Mutating a nanobody against ErpA

The target was the bacterial iron-sulfur cluster insertion protein ErpA.

Target sequence: MTLKVTDKAAELLREIKEELAEAPDQTLRLVQREGSFELAFDEAREGDQVYHSEGIPVLLVSPSVADLLANATIDVEETDQGPRLTLSTSE

Starting nanobody, numbered sequentially along the chain: QLQLQESGPGLVKPSETLSLTCTVSGGSGLSRGYYYGWIRQPPGKGLEWIGHIYFNGVVRYNPSLENRVTISVDTSKNQFSLKLSSVTAADTAVYYCARGKRKGRYYDHRGQGTLVTVSS

The predicted pose of the binder on its target:
């Protein structure tokens, strides 16, 4: 099993990258912080699992985080504040 | 009228985690068009940028601090926070929370600051 990123989530990640990245090689990385996860801009590194939208890299996942999230899905939830990325696990 | 107010302990022991909260009141509170950040000023030194968080949770950190810094946002409480782990005396400073426009390069509002001393 590998971390799944839905097409809607990949598209939202691409939109965030296009709006907020300060350089072309900045891509969002899923980073583990104190029992949760956050998105931070980083450069790709050897060994990353790289997700794409429309051929553009949109999410970087290190090998260790990929192992932790092998049964998880990143998706989008529509809210009254706009679309929001979610992370869920299946048992 | 928008206001930012820092809160948290003023004294932290070495090796522990410094934890501060910024409460945003007035105006629209936390808003999608802005980013929310932390800066600090050690005694007798210039301002140092710590990092900031966008409304959607995306973060940027000062590379010299990034292994020790976590910034988070709680939109339901109109608050964002700073955690700085493994502190030493070098982390003694006045800490300010701040807001900037998402596409701007400068903070447009800043709290009055809170002194945090790292000492036994």
């Amino acid at each position: 099993m590998t971390l799944k990123v839905t097409d809607k989530a990949a598209e939202l990640l691409r939109e965030i990258k296009e709006e907020l990245a300060e350089a072309p090689d900045q891509t969002l990385r899923l980073v583990q912080r104190e029992g949760s996860f956050e998105l931070a801009f980083d450069e790709a590194r050897e060994g990353d699992q790289v997700y794409h939208s429309e051929g553009i890299p949109v999410l970087l996942v290190s090998p260790s985080v990929a192992d932790l999230l092998a049964n998880a899905t990143i998706d989008v939830e529509e809210t009254d504040q706009g679309p929001r990325l979610t992370l869920s696990t299946s048992e | 009228q928008l206001q930012l107010q820092e809160s948290g302990p003023g004294l932290v022991k070495p090796s522990e985690t410094l934890s501060l909260t910024c409460t945003v009141s007035g105006g629209s509170g936390l808003s999608r068009g802005y980013y929310y950040g932390w800066i600090r000023q050690p005694p007798g030194k210039g301002l140092e940028w710590i990092g900031h968080i966008y409304f959607n949770g995306v973060v940027r950190y000062n590379p010299s601090l990034e292994n020790r810094v976590t910034i988070s946002v709680d939109t339901s409480k109109n608050q964002f926070s700073l955690k700085l782990s493994s502190v030493t005396a070098a982390d003694t400073a006045v800490y300010y929370c701040a807001r900037g426009k998402r596409k701007g390069r400068y903070y447009d509002h800043r709290g009055q600051g809170t002194l945090v001393t790292v000492s036994s």

All structures here were predicted, and every binding outcome was computed from them rather than measured.

Design 1 made R32S and G33D in CDR1 of the starting nanobody, which served as the first template. The pair was likely a wash for predicted binding. R32 had rested against target Q81 and hydrogen bonded to its backbone. S32 kept such a bond and traded the packing for a backbone-to-backbone bond, while position 33 made no stable contact as either residue. Small shifts elsewhere brought no net benefit, and the template was kept.

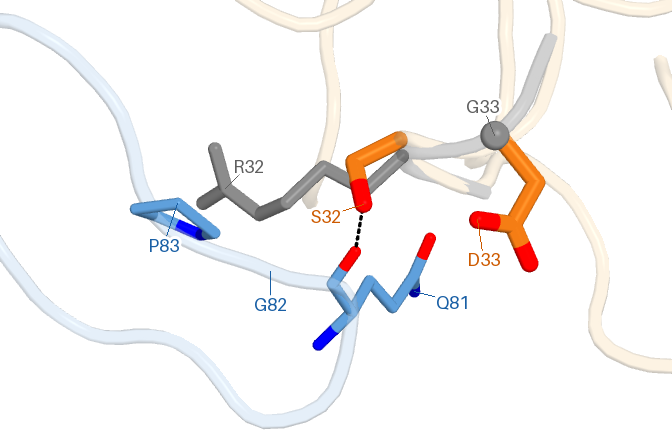
R32S and G33D near target Q81, G82 and P83, with the old binder laid onto the new pose, old side chains in gray, new ones in orange and target residues in blue. The close-ups each come from a single predicted structure, whose polar contacts are dashed; a bond that most other predictions lack is treated as absent in the text.

Design 2 made N56W and V58W in CDR2. The predicted outcome for engagement of ErpA was a loss. N56 had only grazed target I16 and L20, whereas V58 had sat against target L28 and F41. The variant could not be placed reliably on ErpA. Two tryptophans may have been too bulky for this hydrophobic patch, though neither could be blamed individually. Both were dropped.

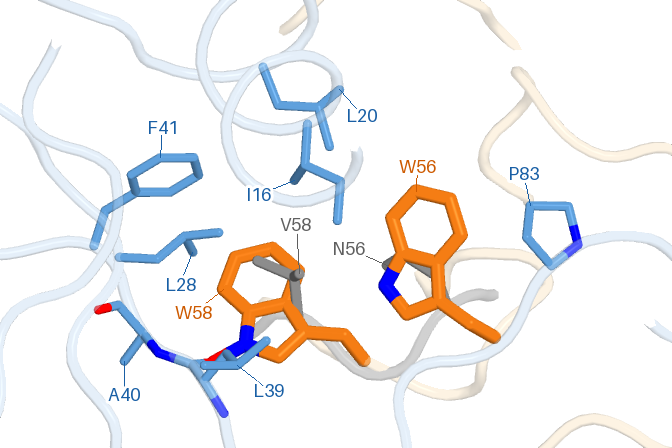
N56W and V58W with target I16, L20, L28, L39 and F41.

Design 3 made F55Y and G57I in CDR2, and the computation gave tighter binding. F55 had merely brushed target Q81, but Y55 lay against the target's helical L12 and I16 and hydrogen bonded to the backbone of its P83. G57 had scarcely reached target L39, whereas I57 packed against the target's E38 and L39 and formed a backbone-to-backbone bond with the latter. Added nonpolar contact and better strand pairing were both plausible causes, so the credit could not be divided. This design became the template.

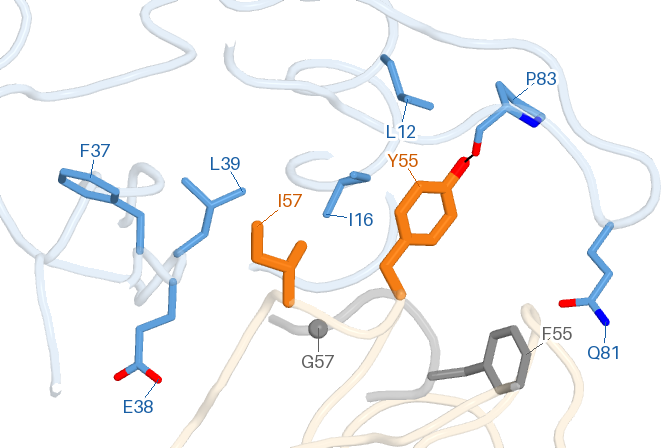
F55Y and G57I with target L12, I16, E38, L39 and P83.

Design 4 made R32N in CDR1. Versus the template, it was predicted to bind far better. In that template R32 had leaned on target P83, while N32 hydrogen bonded to the target backbone at both Q81 and P83. A short amide probably suited the exposed backbone of this loop better than a long, flexible arginine. Among other shifts, binder Y55 replaced Y54 as a hydrogen-bond partner of target E19 and lost contact with target L12. R32N was carried forward.

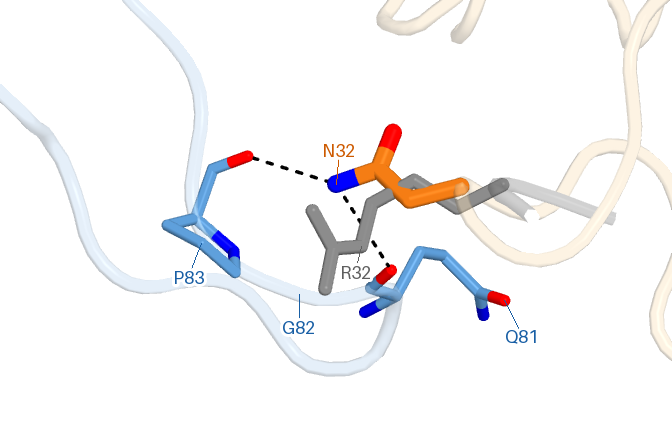
R32N beside target Q81, G82 and P83.

Design 5 combined S28N in CDR1 with Y61D in CDR2. By prediction, this was likely a large setback. S28 had been marginal to target Q81, but Y61 had both packed against and hydrogen bonded to target E38. No dependable pose emerged for the variant. Losing the ring and putting a negative charge near a glutamate offered a reasonable explanation, although Y61D was not tested alone. The template stood.

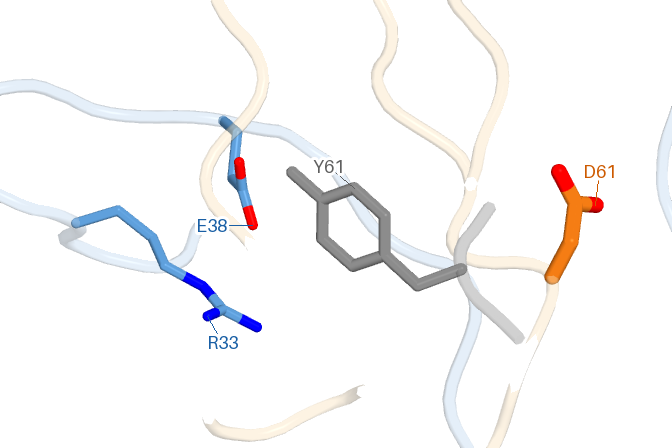
Y61D near target R33 and E38, with the variant laid onto the earlier pose.

Design 6 combined V58D in CDR2 with R102L in CDR3. The modelled outcome for target engagement was a heavy loss. V58 had nestled against target L28 and L39, and R102 had formed a salt bridge with target E19. The variant's placement was uncertain. Burying a carboxylate among leucines and removing a charge pair could each have been costly, and neither mutation was kept.

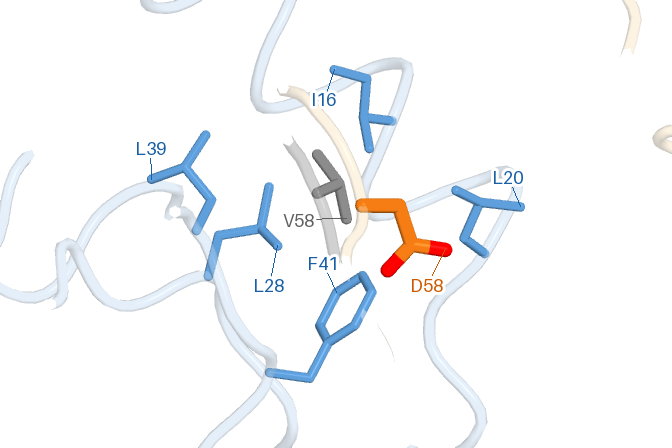
V58D among target I16, L20, L28, L39 and F41, with the variant laid onto the earlier pose.

Design 7 made R60H in CDR2, for which much weaker binding was computed. R60 had hydrogen bonded to the backbone of target L20, formed a salt bridge with target E22, and lain against target E22 and F41. With histidine, the model found no convincing arrangement of the complex. This shorter, mostly neutral side chain presumably lacked the reach and charge for those roles. The template retained R60.

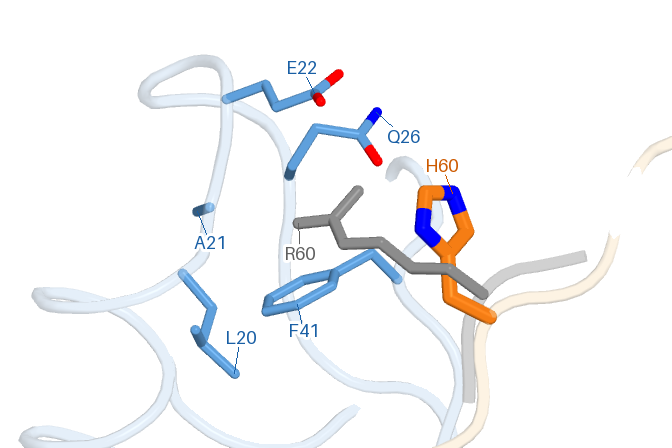
R60H with target L20, E22, Q26 and F41.

Design 8 made K103R in CDR3. Versus the template, it was expected to bind about equally well. K103 had touched target E19, and R103 kept that contact while adding a salt bridge. Binder R102 already paired with the same glutamate, which may have left little for a second bridge to add. The mutation was not adopted.

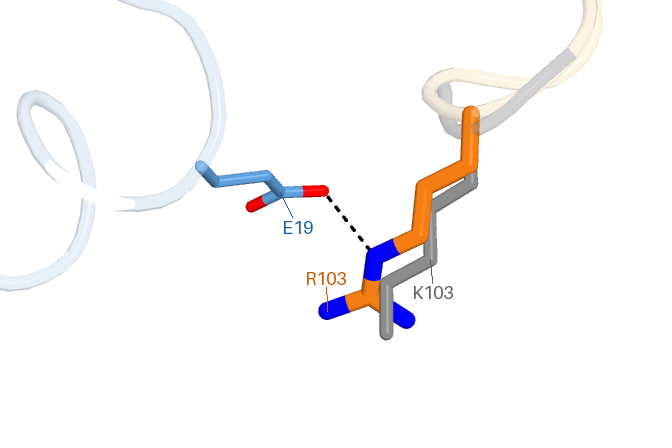
K103R beside target E19.

Design 9 made R60Y in CDR2, likely a major setback for predicted binding. Arginine's contacts with target L20, E22 and F41 gave way to a complex that could not be modelled with confidence. Tyrosine can pack and donate a hydrogen bond, but it carries no positive charge, so size and polarity alone appeared insufficient here. The template was unchanged.

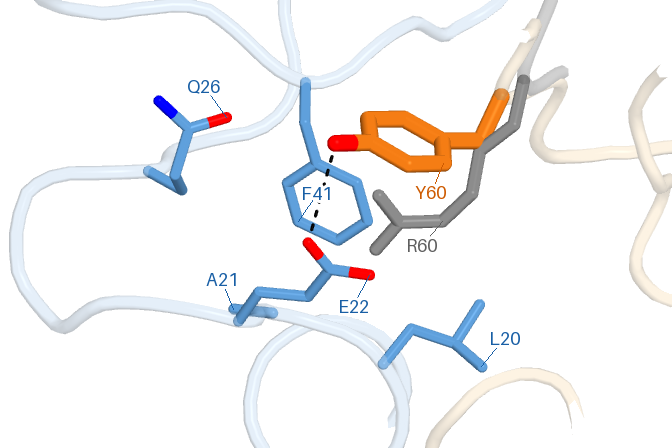
R60Y with target L20, E22, Q26 and F41.

Design 10 made N32G in CDR1. The computed outcome for engagement of ErpA was a loss. N32 had bonded to the target backbone at Q81 and P83, whereas G32 only skimmed target Q81. Removing the amide probably released this hold on the loop, and new packing between binder Y61 and target R33 did not make up for it. N32 stayed.

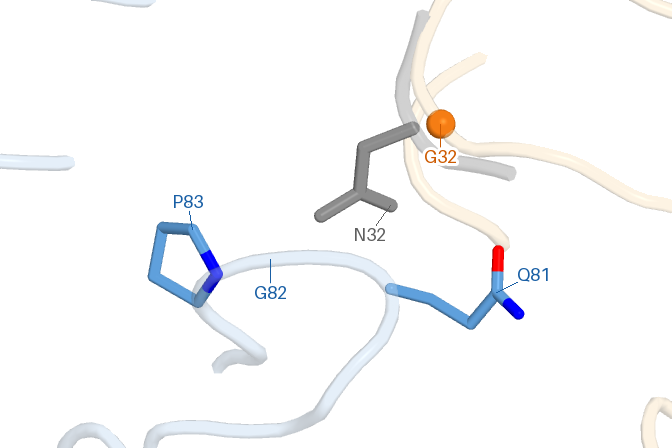
N32G beside target Q81, G82 and P83.

Design 11 made R60L in CDR2, and the calculation returned much weaker binding. The variant had no trustworthy pose. Leucine could in principle have mimicked arginine's nonpolar contact with target F41, but it could neither pair with target E22 nor bond to the backbone of target L20. This suggested that the charged tip of arginine mattered. The mutation was discarded.

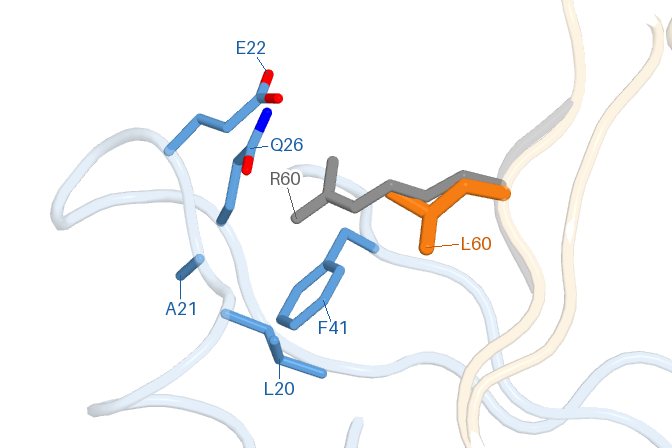
R60L near target L20, E22, Q26 and F41, with the variant laid onto the earlier pose.

Design 12 made N56F in CDR2. Against the template, it was predicted to bind better. Neither N56 nor F56 held a persistent contact with ErpA, and binder N32 lost a side-chain hydrogen bond to the backbone of target Q81, so the contacts did not explain the gain. N56F joined the template.

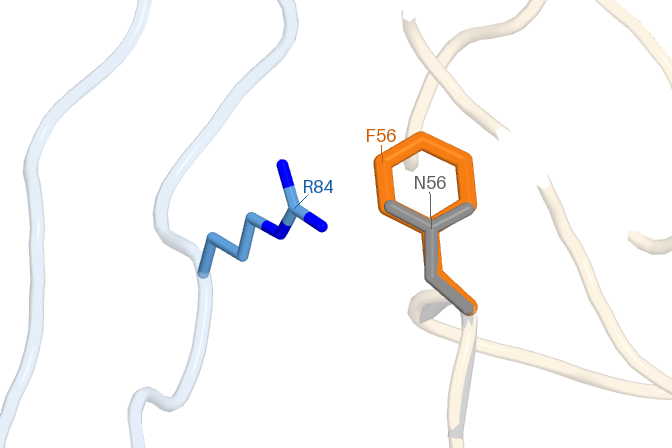
N56F with target R84.

Design 13 combined N32G in CDR1 with Y54L in CDR2. In the model, the pair was likely a severe setback. N32 had made a main-chain bond with target Q81 and a side-chain bond to the backbone of target P83, and G32 retained only a faint touch on the former. L54 packed against target L20, as Y54 had. The loss exceeded that of N32G alone, hinting at a cost from Y54L, although the templates differed. Neither was kept.

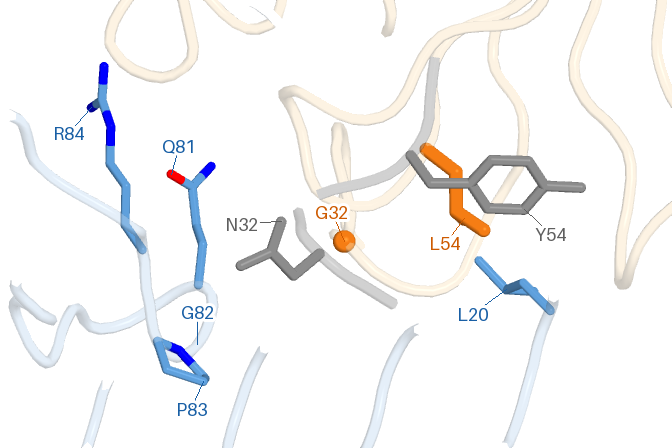
N32G and Y54L with target L20, Q81, G82 and P83.

Design 14 combined N32S in CDR1 with Y55F in CDR2. The predicted outcome for engagement was essentially no change. S32 kept the main-chain bond with target Q81, and its side chain bonded to the target backbone at Q81 instead of P83. F55 stayed against target I16, lost the hydrogen bond to target E19 and gained contact with target L20. A small polar residue and an aromatic ring seemed sufficient at these sites, though opposing effects could have cancelled. The template remained.

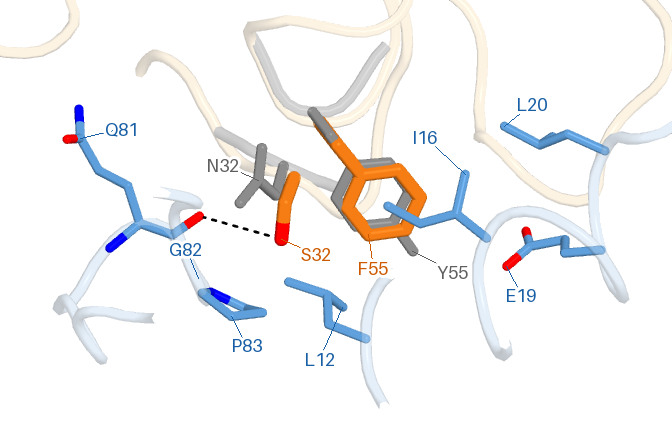
N32S and Y55F with target I16, E19, L20, Q81 and P83.

Design 15 made S31H in CDR1, and computed binding was about unaltered. S31 had hardly met target Q81, while the larger H31 rested against it. Extra contact with a flexible polar residue was perhaps worth little, and the mutation was not carried forward.

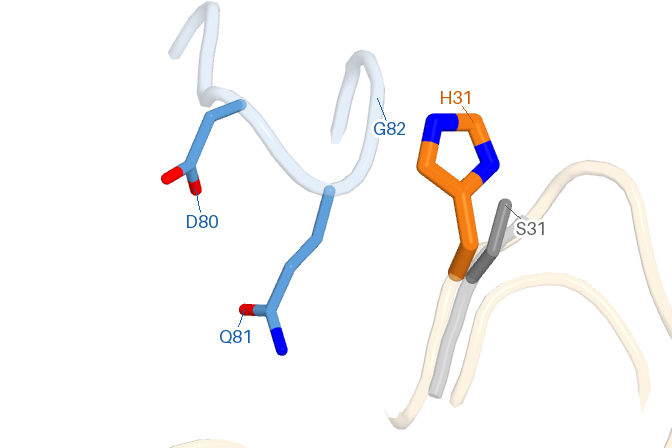
S31H beside target D80, Q81 and G82.

Design 16 made Y54W and R60Y in CDR2. Versus the template, it was predicted to bind far worse. W54 preserved the packing against target L20. Y60, however, only grazed target F41, having lost arginine's salt bridge to target E22 and its bond to the backbone of target L20. This agreed with the earlier result for R60Y alone and left the effect of Y54W unresolved. Both were dropped.

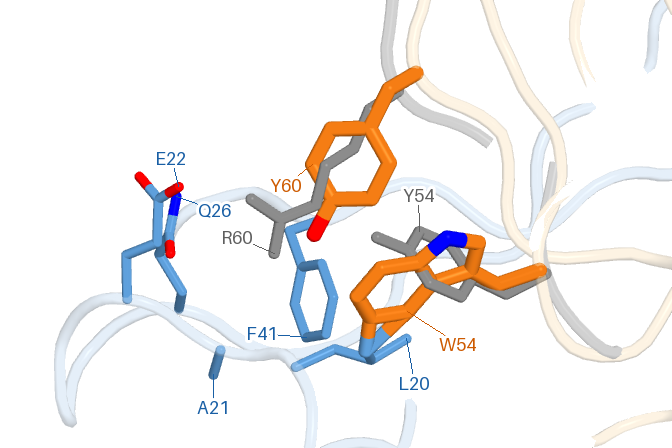
Y54W and R60Y with target L20, E22, Q26 and F41.

The best overall was design 12, carrying R32N, F55Y, N56F and G57I. It was predicted to bind far better than the starting nanobody, with a confidently modelled interface.

Final sequence: QLQLQESGPGLVKPSETLSLTCTVSGGSGLSNGYYYGWIRQPPGKGLEWIGHIYYFIVVRYNPSLENRVTISVDTSKNQFSLKLSSVTAADTAVYYCARGKRKGRYYDHRGQGTLVTVSS

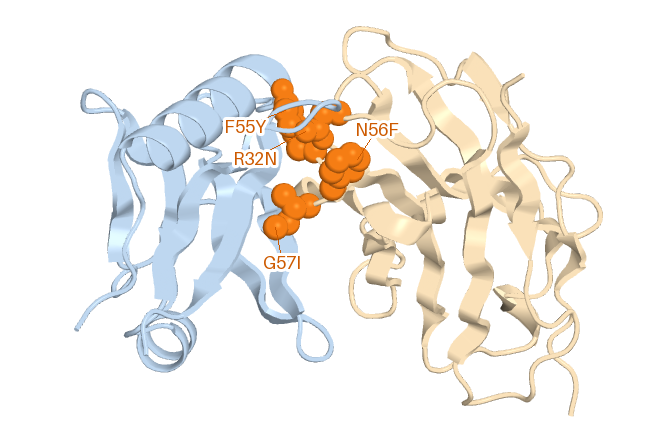
The whole final complex, with ErpA in pale blue, the nanobody in pale orange and side chains that differ from the start as orange spheres.

The predictions favored an interface centered on CDR2. Binder I57 and V59 paired through their backbones with target L39, and the compact, hydrophobic V58 met target I16, L28 and L39. Aromatic residues at binder positions 54 and 55 covered target L20 and I16, and binder Y61 engaged target R33 and E38. Phenylalanine was preferred to asparagine at binder position 56, for no evident reason. Arginine at position 60 was the clearest requirement, apparently because it combined reach, charge and hydrogen bonding around target L20, E22 and F41.

Around that core, the models favored a short hydrogen-bonding side chain at binder position 32, with asparagine best supported, to hold the target's Q81 to P83 loop. Binder R102 supplied a positive partner for target E19, and a second salt bridge there added no clear benefit. The changes to avoid were glycine at 32 and histidine, tyrosine or leucine at 60. On the less certain evidence of paired mutations, the predictions also argued against tryptophans at 56 and 58, aspartate at 58 or 61, and leucine at 54 or 102.